Designing an antibody against a HigA family antidote protein

The target is the HigA family addiction module antidote protein from Methylobacterium: MSTVYRLENPCHPGGFLRRNIFEPNNLTVMGMASMLGITRQSLSDFLNEKTGLNAELAFRIEKAFGFNMEMMMEMQSRFDIALVRRREKKMQDELLARARSQPKKTGPQLVRTKPQIVASNRQRAAS

We start from this antibody Fv: VH: EVQLVQSGAEVKKPGASVKVSCKASGYTFIDYFMHWVRQAPGQGLEWIGYIVLEGGYPTYRRKFQGRVTMTADTSTSTVYMELSSLRSEDTAVYYCARDLGPNRINSAADYWGQGTLVTVSS VL: DVQVTQSPSSLSASVGDRVTITCRSSQSLYRILFKNALSWYLHKPGKAPQLLIYEASKRESGVPDRFSGSGSGTDFTLTISSLQPEDFATYYCQQTYSTPYTFGQGTKVEIK

Backbone model:
């Protein structure tokens, strides 16, 4: 039976590449953008974690630097999931607020009791 | 002083699982990759896979996919390799080995554990 | 998968001899920034493997200068300029261009 042990601080693949390859080897954004076949601004945004990794960029990174494309895409996915989980309370509060706007049955009615529908769009995440 | 210290020898029956540990010291654990390599009796070295410790991202050789799991515990600086559904062919010495680090992404293992003998016999 | 094949499988030599071992890859191992993804290891019975050469030609720290690596692309060579008693071992090349990171079958260097 296999057990997966998960690390708590997933990193952005752009920051990973910046810290592990660009900074230690004094690589320039202009030079590497040219090699990767993308614009300087696009690479800069990625390395500064302003934009995410897509499969085309992951392929170019694999050919240039040897990092497995599937691994790099998983790194992006786990980073994105972690961002959402950090905002979980805010998102849950927003969903709850939407549920509270449901129409209510008004006023007294005849002696018969009618069912009331109460809707709540809550998501609970472990954290 | 970089050191990789592995768990002791194991004797297992076919179909069982084994979990080998590799405790690292003397360097910043999360900054490096960890490889696992084995050598069966009379055979050469065989790469099993590696794990990127920043985030816990393993990559396995296809023949081990589905039977191997690599994990880490950053609080103890320990990497684990678990191999399940053991066969007699899995009898080998298993090594953990540190990647050269982020400056050398061409993956070369500069420090090795002492090895863990896993024997699979009925 | 990228395969690497060593030659010879074994050899006999005396102390002081020049020893040459070759490693041939099924495809080019060259990367523009990080050169050739080929490493050489020494392995003695009962001990862990020891890194000798990385990036085809760079000597690891603490490795004597009698060990040198050369080659590019698909053809690589490990040379021991003057064999010493401690150099009788099995030598492996490994490609790290793409997973799985395959080893050569090994070259055993024995006392003549």
């Amino acid at each position: 039976m296999s057990t997966v042990y998960r690390l708590e601080n997933p990193c952005h693949p752009g920051g990973f590449l910046r810290r592990n390859i660009f900074e230690p080897n004094n690589l320039t954004v202009m030079g590497m953008a040219s090699m990767l076949g993308i614009t300087r601004q696009s690479l800069s945004d990625f390395l500064n974690e302003k934009t995410g990794l897509n499969a085309e960029l992951a392929f170019r990174i694999e050919k240039a630097f040897g990092f497995n494309m599937e691994m790099m895409m998983e790194m992006q996915s786990r980073f994105d999931i972690a961002l959402v989980r950090r905002r979980e309370k805010k998102m849950q509060d927003e969903l709850l607020a939407r549920a509270r706007s449901q129409p209510k049955k008004t006023g007294p009615q005849l002696v018969r009791t009618k069912p009331q529908i109460v809707a709540s769009n809550r998501q609970r995440a472990a954290s | 002083e970089v050191q990789l210290v592995q768990s002791g020898a194991e004797v297992k029956k076919p179909g069982a699982s084994v979990k080998v540990s590799c405790k690292a010291s003397g360097y910043t654990f999360i900054d490096y990759f960890m490889h696992w390599v084995r050598q069966a009796p009379g055979q050469g070295l065989e790469w099993i896979g590696y794990i990127v410790l920043e985030g816990g991202y393993p990559t396995y050789r296809r023949k081990f996919q589905g039977r191997v799991t690599m994990t880490a515990d950053t609080s103890t600086s320990t990497v684990y390799m678990e191999l399940s559904s053991l066969r007699s062919e899995d009898t080998a010495v298993y090594y953990c080995a540190r990647d050269l680090g982020p400056n050398r992404i061409n993956s070369a293992a500069d420090y090795w554990g002492q090895g863990t003998l896993v024997t699979v016999s009925s | 998968d990228v395969q690497v094949t060593q030659s010879p499988s074994s050899l006999s030599a005396s102390v002081g001899d020049r020893v040459t071992i070759t490693c041939r890859s099924s495809q080019s191992l060259y990367r523009i920034l990080f050169k050739n993804a080929l490493s050489w290891y020494l392995h003695k019975p009962g001990k862990a493997p020891q890194l000798l050469i990385y990036e085809a030609s760079k000597r690891e720290s603490g490795v004597p200068d009698r060990f040198s690596g050369s080659g590019s692309g698909t053809d690589f060579t490990l040379t021991i300029s003057s064999l010493q008693p401690e150099d009788f071992a099995t030598y492996y090349c490994q490609q790290t261009y793409s997973t799985p990171y395959t080893f050569g079958q090994g070259t055993k260097v024995e006392i003549k």

All structures and binding changes described here are computed predictions, not experimental observations.

Our first candidate is H:Y57T/L:T99Q, where H: and L: mark the heavy and light chains, each numbered sequentially, and target residues have no prefix. H:Y57, in CDR-H2, lies against M71, E74, M75 and R78, while L:T99, in CDR-L3, only grazes N68. The pair ranks higher and becomes the running best. Threonine gives up R78, but H:Y50 and H:T59 now reach M71, and glutamine rests against N68. A closer fit there may explain the gain, though neither replacement can claim it alone.

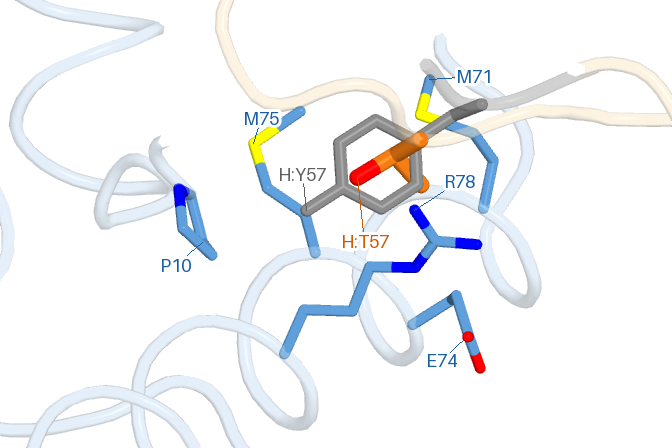
H:Y57T beside M71, E74, M75 and R78, with the old side chain gray, the new one orange and target residues blue. In every panel, a dashed line is a polar contact in that particular model; the text follows the consensus of the predictions, so the two can differ.

Next, H:F33N/H:T57R/L:F34T changes the ring touching F16 and F67, the threonine touching M71, E74 and M75, and the ring touching F65. It ranks far lower. No reliable pose emerges, so we can only suspect that polar side chains suit these largely hydrophobic patches poorly.

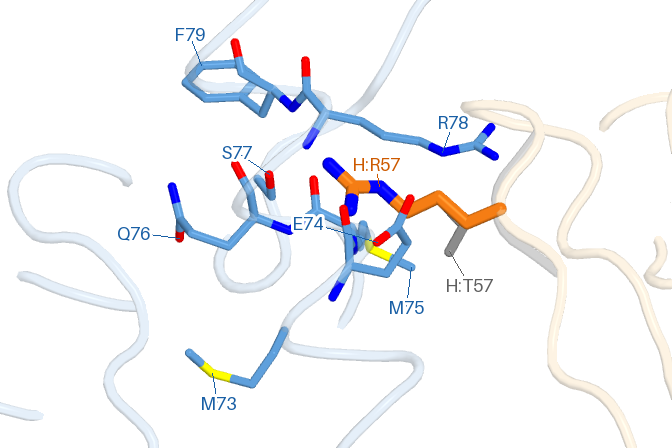
H:T57R laid onto the earlier pose, near E74, M75 and R78.

In H:I30T/L:Q99D, the isoleucine has no stable contact and the glutamine sits against N68. This candidate is predicted to impair binding. Aspartate hydrogen-bonds to N68, but heavy-chain contacts with M71, M75 and P24 disappear, perhaps outweighing that bond.

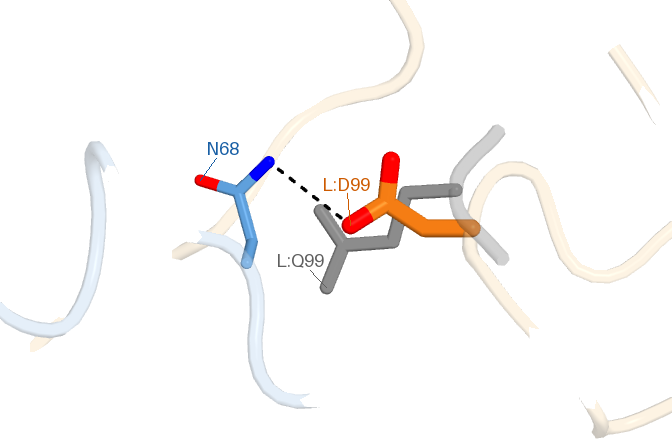
L:Q99D next to N68.

Now take H:P58W/L:R31L/L:Q99H. The proline brushes M71 and R78, the arginine skims K63 through G66, and the glutamine meets N68. The ranking is about unchanged, and we keep the running best. In a shifted pose, tryptophan reaches R78, leucine covers F65 and G66, and histidine touches N68 and A126. Neighbouring residues lose contact with E74, M71 and F65, so gains and losses may cancel.

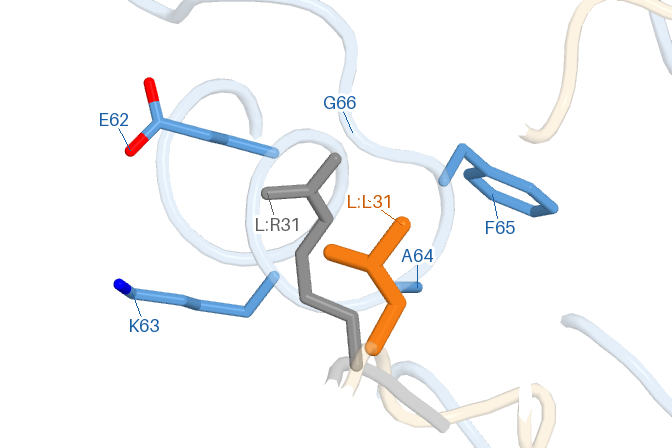
L:R31L near F65 and G66, with the old binder laid onto the new pose.

H:P102Y/L:R31M/L:Q99V alters the same light-chain positions along with the CDR-H3 proline that rests on N20. It ranks lower. Tyrosine adds F16, methionine meets G66 and valine retains N68, but the pose moves. Contacts lost at M75, M71 and P24 plausibly cost more than the new ring offers.

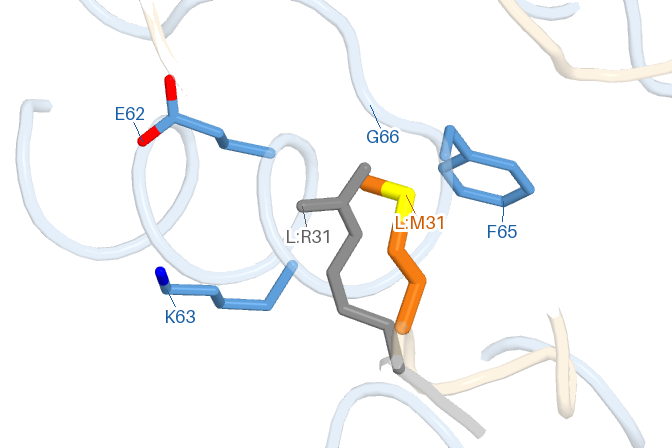
L:R31M near E62, K63, F65 and G66, with the old binder laid onto the new pose.

With H:V52I/H:G56L/L:R31L, we replace a valine lying on F16 and M71, a glycine whose backbone hydrogen-bonds to R78, and that loosely engaged arginine. The prediction is impaired binding. Isoleucine adds M75, the backbone bond survives and L:L31 meets F65 and G66, while H:N103 leaves P24. These contacts do not readily explain the drop.

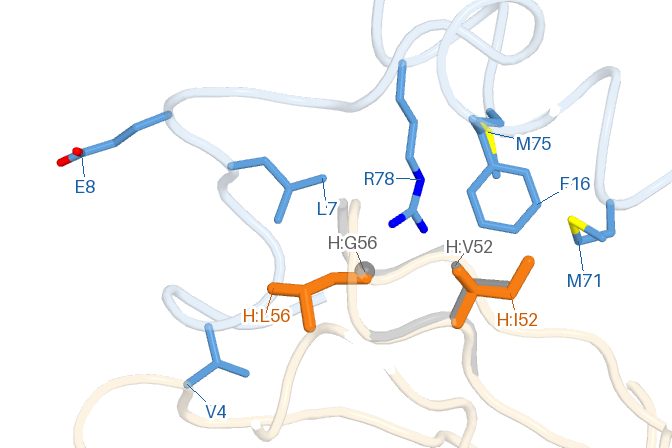
H:V52I/H:G56L among F16, M71, M75 and R78.

Consider H:E54R/H:G56L/H:P102A. The glutamate touches C11 and forms a salt bridge with R19, the glycine bonds to R78, and the proline touches N20. This candidate ranks far lower and has no dependable pose. Placing a positive charge opposite R19 is a likely culprit, although the other replacements may contribute.

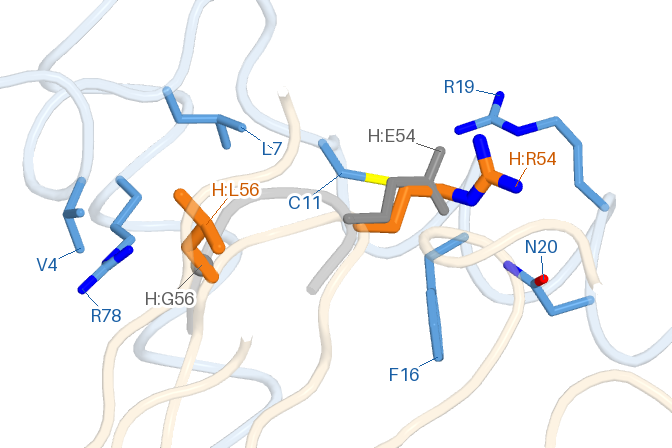
H:E54R/H:G56L with C11, R19, N20 and R78.

In H:V52I/H:N103T/L:I32V, the valine contacts F16 and M71, the asparagine contacts P24, and the light-chain isoleucine has no consistent partner. Together they are predicted to improve binding, and all three join the running best. Their partners stay the same, but H:E54 gains a hydrogen bond to N20. That bond also appeared in lower-ranked candidates, so a subtler change in fit may be responsible.

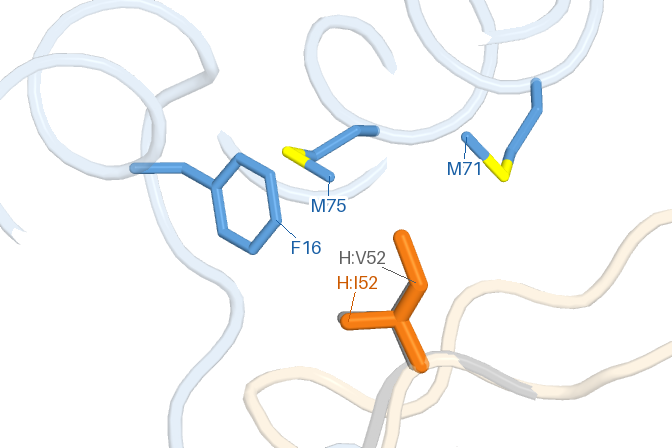
H:V52I beside F16, M71 and M75.

We turn to H:Y50F/H:S107F/L:Y101F. H:Y50 leans on M71, H:S107 in CDR-H3 makes no lasting contact, and L:Y101 just grazes G66. The candidate ranks higher, and we carry all three forward. H:F107 now covers G66 and F67, while the other two rings keep their partners. H:I52 also reaches F67, and L:Q99 hydrogen-bonds to N68. Fuller hydrophobic packing around F67 is a reasonable explanation, though no replacement is tested alone.

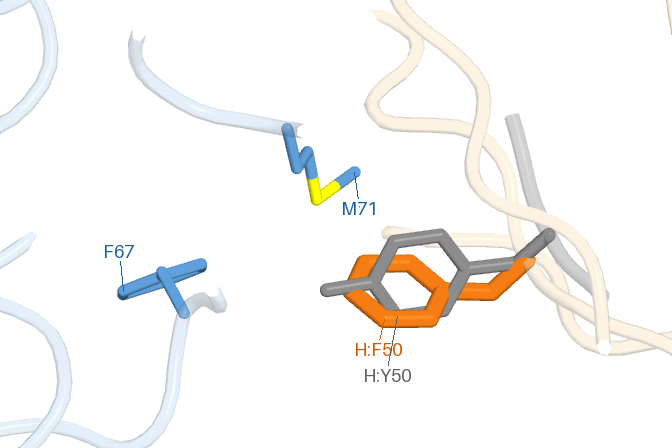
H:Y50F beside F67 and M71.

What about H:I30T/H:T57Y/H:P102E? By now the isoleucine touches S127, the threonine touches E74 and M75, and the proline sits on N20 and P24 with a backbone hydrogen bond to N25. The result ranks far lower. Tyrosine regains R78 and bonds to the C11 backbone, but H:T30 loses S127 and glutamate scarcely reaches P24. Losing the proline's close fit may be much of the cost.

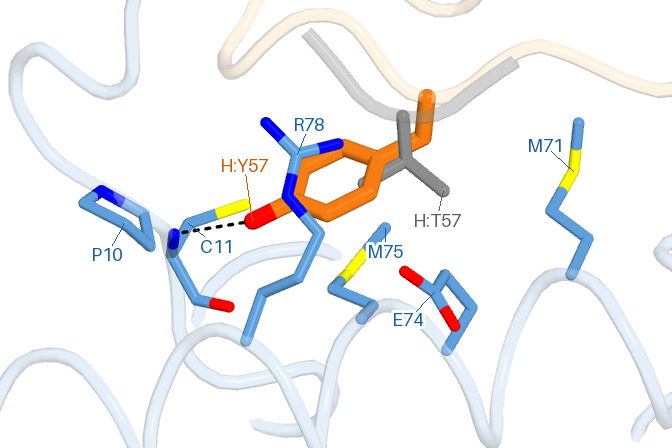
H:T57Y near C11, E74, M75 and R78.

H:E54N/H:P58V replaces the glutamate engaging C11, R19 and N20, and a proline in faint contact with M71 and R78. It is predicted to impair binding severely. Asparagine only brushes C11 and R19, and valine finds no regular partner. A shorter, neutral side chain cannot keep the salt bridge, which probably matters most here.

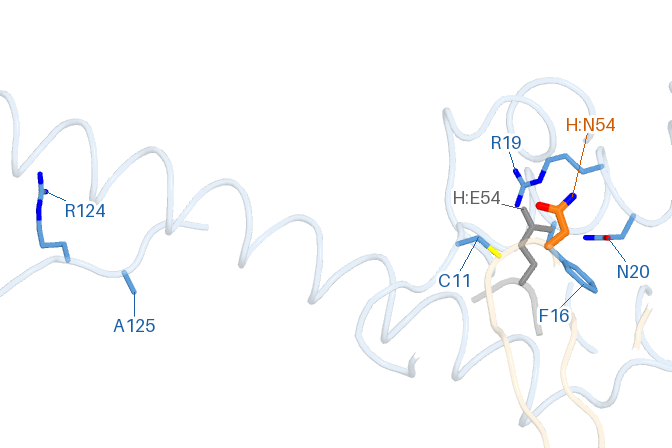
H:E54N near C11, R19 and N20.

In H:T59D/H:F107S/L:R31S, the threonine touches M71, the phenylalanine covers G66 and F67, and the arginine now lies on F65 and bonds to the backbone of E62 and K63. This ranks far lower than the running best. Aspartate keeps M71 and bonds to N68, but neither serine holds onto the target, presumably because both are too short.

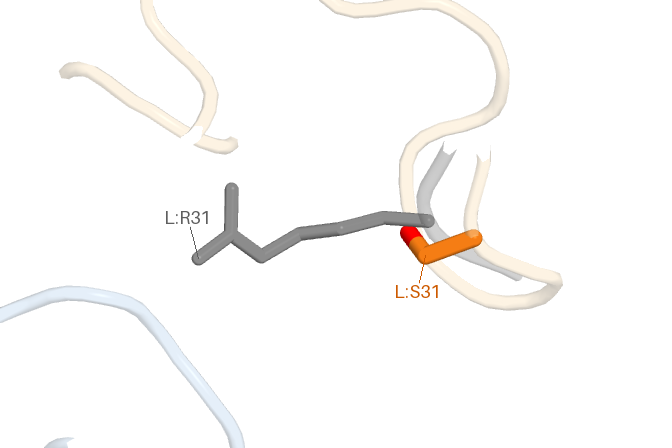
L:R31S, with the old binder laid onto the new pose and no target residue close enough to draw.

H:F50Y/L:Q99T restores two starting residues, where phenylalanine rests on M71 and glutamine both presses against and hydrogen-bonds to N68. A large impairment of binding is predicted. Tyrosine only skims F67, N68 and M71, and threonine keeps the hydrogen bond without the packing. This suggests that close fit around N68 and M71 matters beyond the bond itself.

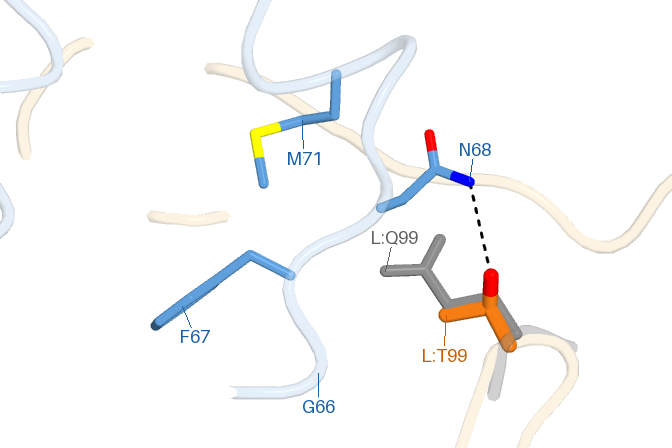
L:Q99T near G66, F67, N68 and M71.

Then comes H:E54Q/H:G55D/H:F107Y, changing the glutamate paired with R19, a glycine grazing N9 through C11, and the ring over G66 and F67. It ranks far lower. Aspartate gains packing at P10 and C11, but glutamine loses the salt bridge despite still bonding to N20, and tyrosine loses G66. This fits a need for charge at H:E54, although the added hydroxyl could also hurt.

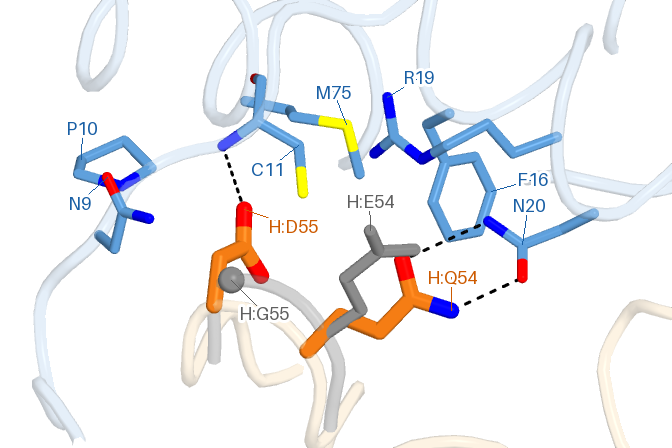
H:E54Q/H:G55D near P10, C11, R19 and N20.

In H:D31L/H:G55H, both old residues make only light contact, the aspartate with N20 and the glycine with N9 through C11. The pair is predicted to impair binding greatly. Leucine finds no stable partner, and histidine settles on C11 as H:E54 loses it. H:I52 and H:T57 also lose F67 and M75, respectively, so the added bulk may displace CDR-H2.

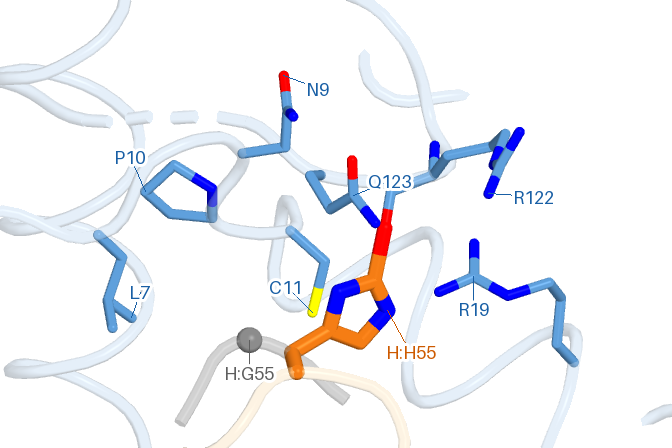
H:G55H near N9, P10, C11 and R19.

The best design overall therefore carries H:Y50F/H:V52I/H:Y57T/H:N103T/H:S107F and L:I32V/L:T99Q/L:Y101F. It ranks far higher than the start, and its interface is confidently predicted.

Its sequence is: VH: EVQLVQSGAEVKKPGASVKVSCKASGYTFIDYFMHWVRQAPGQGLEWIGFIILEGGTPTYRRKFQGRVTMTADTSTSTVYMELSSLRSEDTAVYYCARDLGPTRINFAADYWGQGTLVTVSS VL: DVQVTQSPSSLSASVGDRVTITCRSSQSLYRVLFKNALSWYLHKPGKAPQLLIYEASKRESGVPDRFSGSGSGTDFTLTISSLQPEDFATYYCQQTYSQPFTFGQGTKVEIK

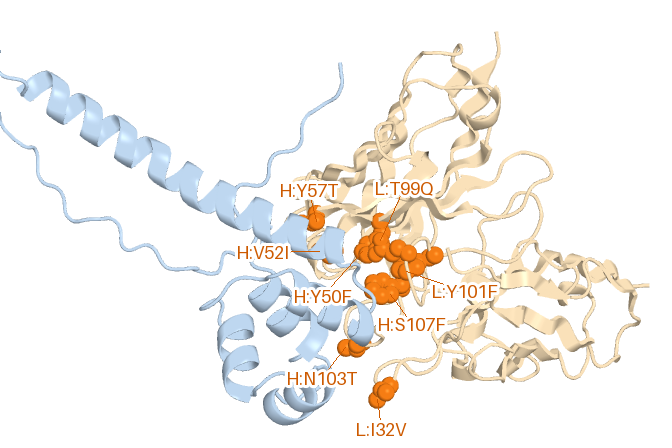
The final complex, with the target pale blue, the binder pale orange and side chains that differ from the start as orange spheres.

So what does this target want? The predictions favor a hydrophobic centre, with rings at H:F33, H:F50 and H:F107 and the branched H:I52 covering F16, F67, M71 and M75. Alongside it, the nonpolar L:V32, L:L33 and L:F34 cover L27, M35 and F65. Around these patches, the predictions favor the negative H:E54 opposite R19, the long amide of L:Q99 against N68, and L:R31 reaching the backbone of E62 and K63. Compact residues complete the fit, including H:T57, H:P102 and the glycines H:G55 and H:G56.

Because replacements came in groups, each preference is an inference. Still, the predictions argue against neutralizing or reversing the charge at H:E54, trading interface rings for small polar residues, enlarging those glycines or replacing H:P102. They also caution against judging a candidate by a new hydrogen bond when it gives up packing elsewhere.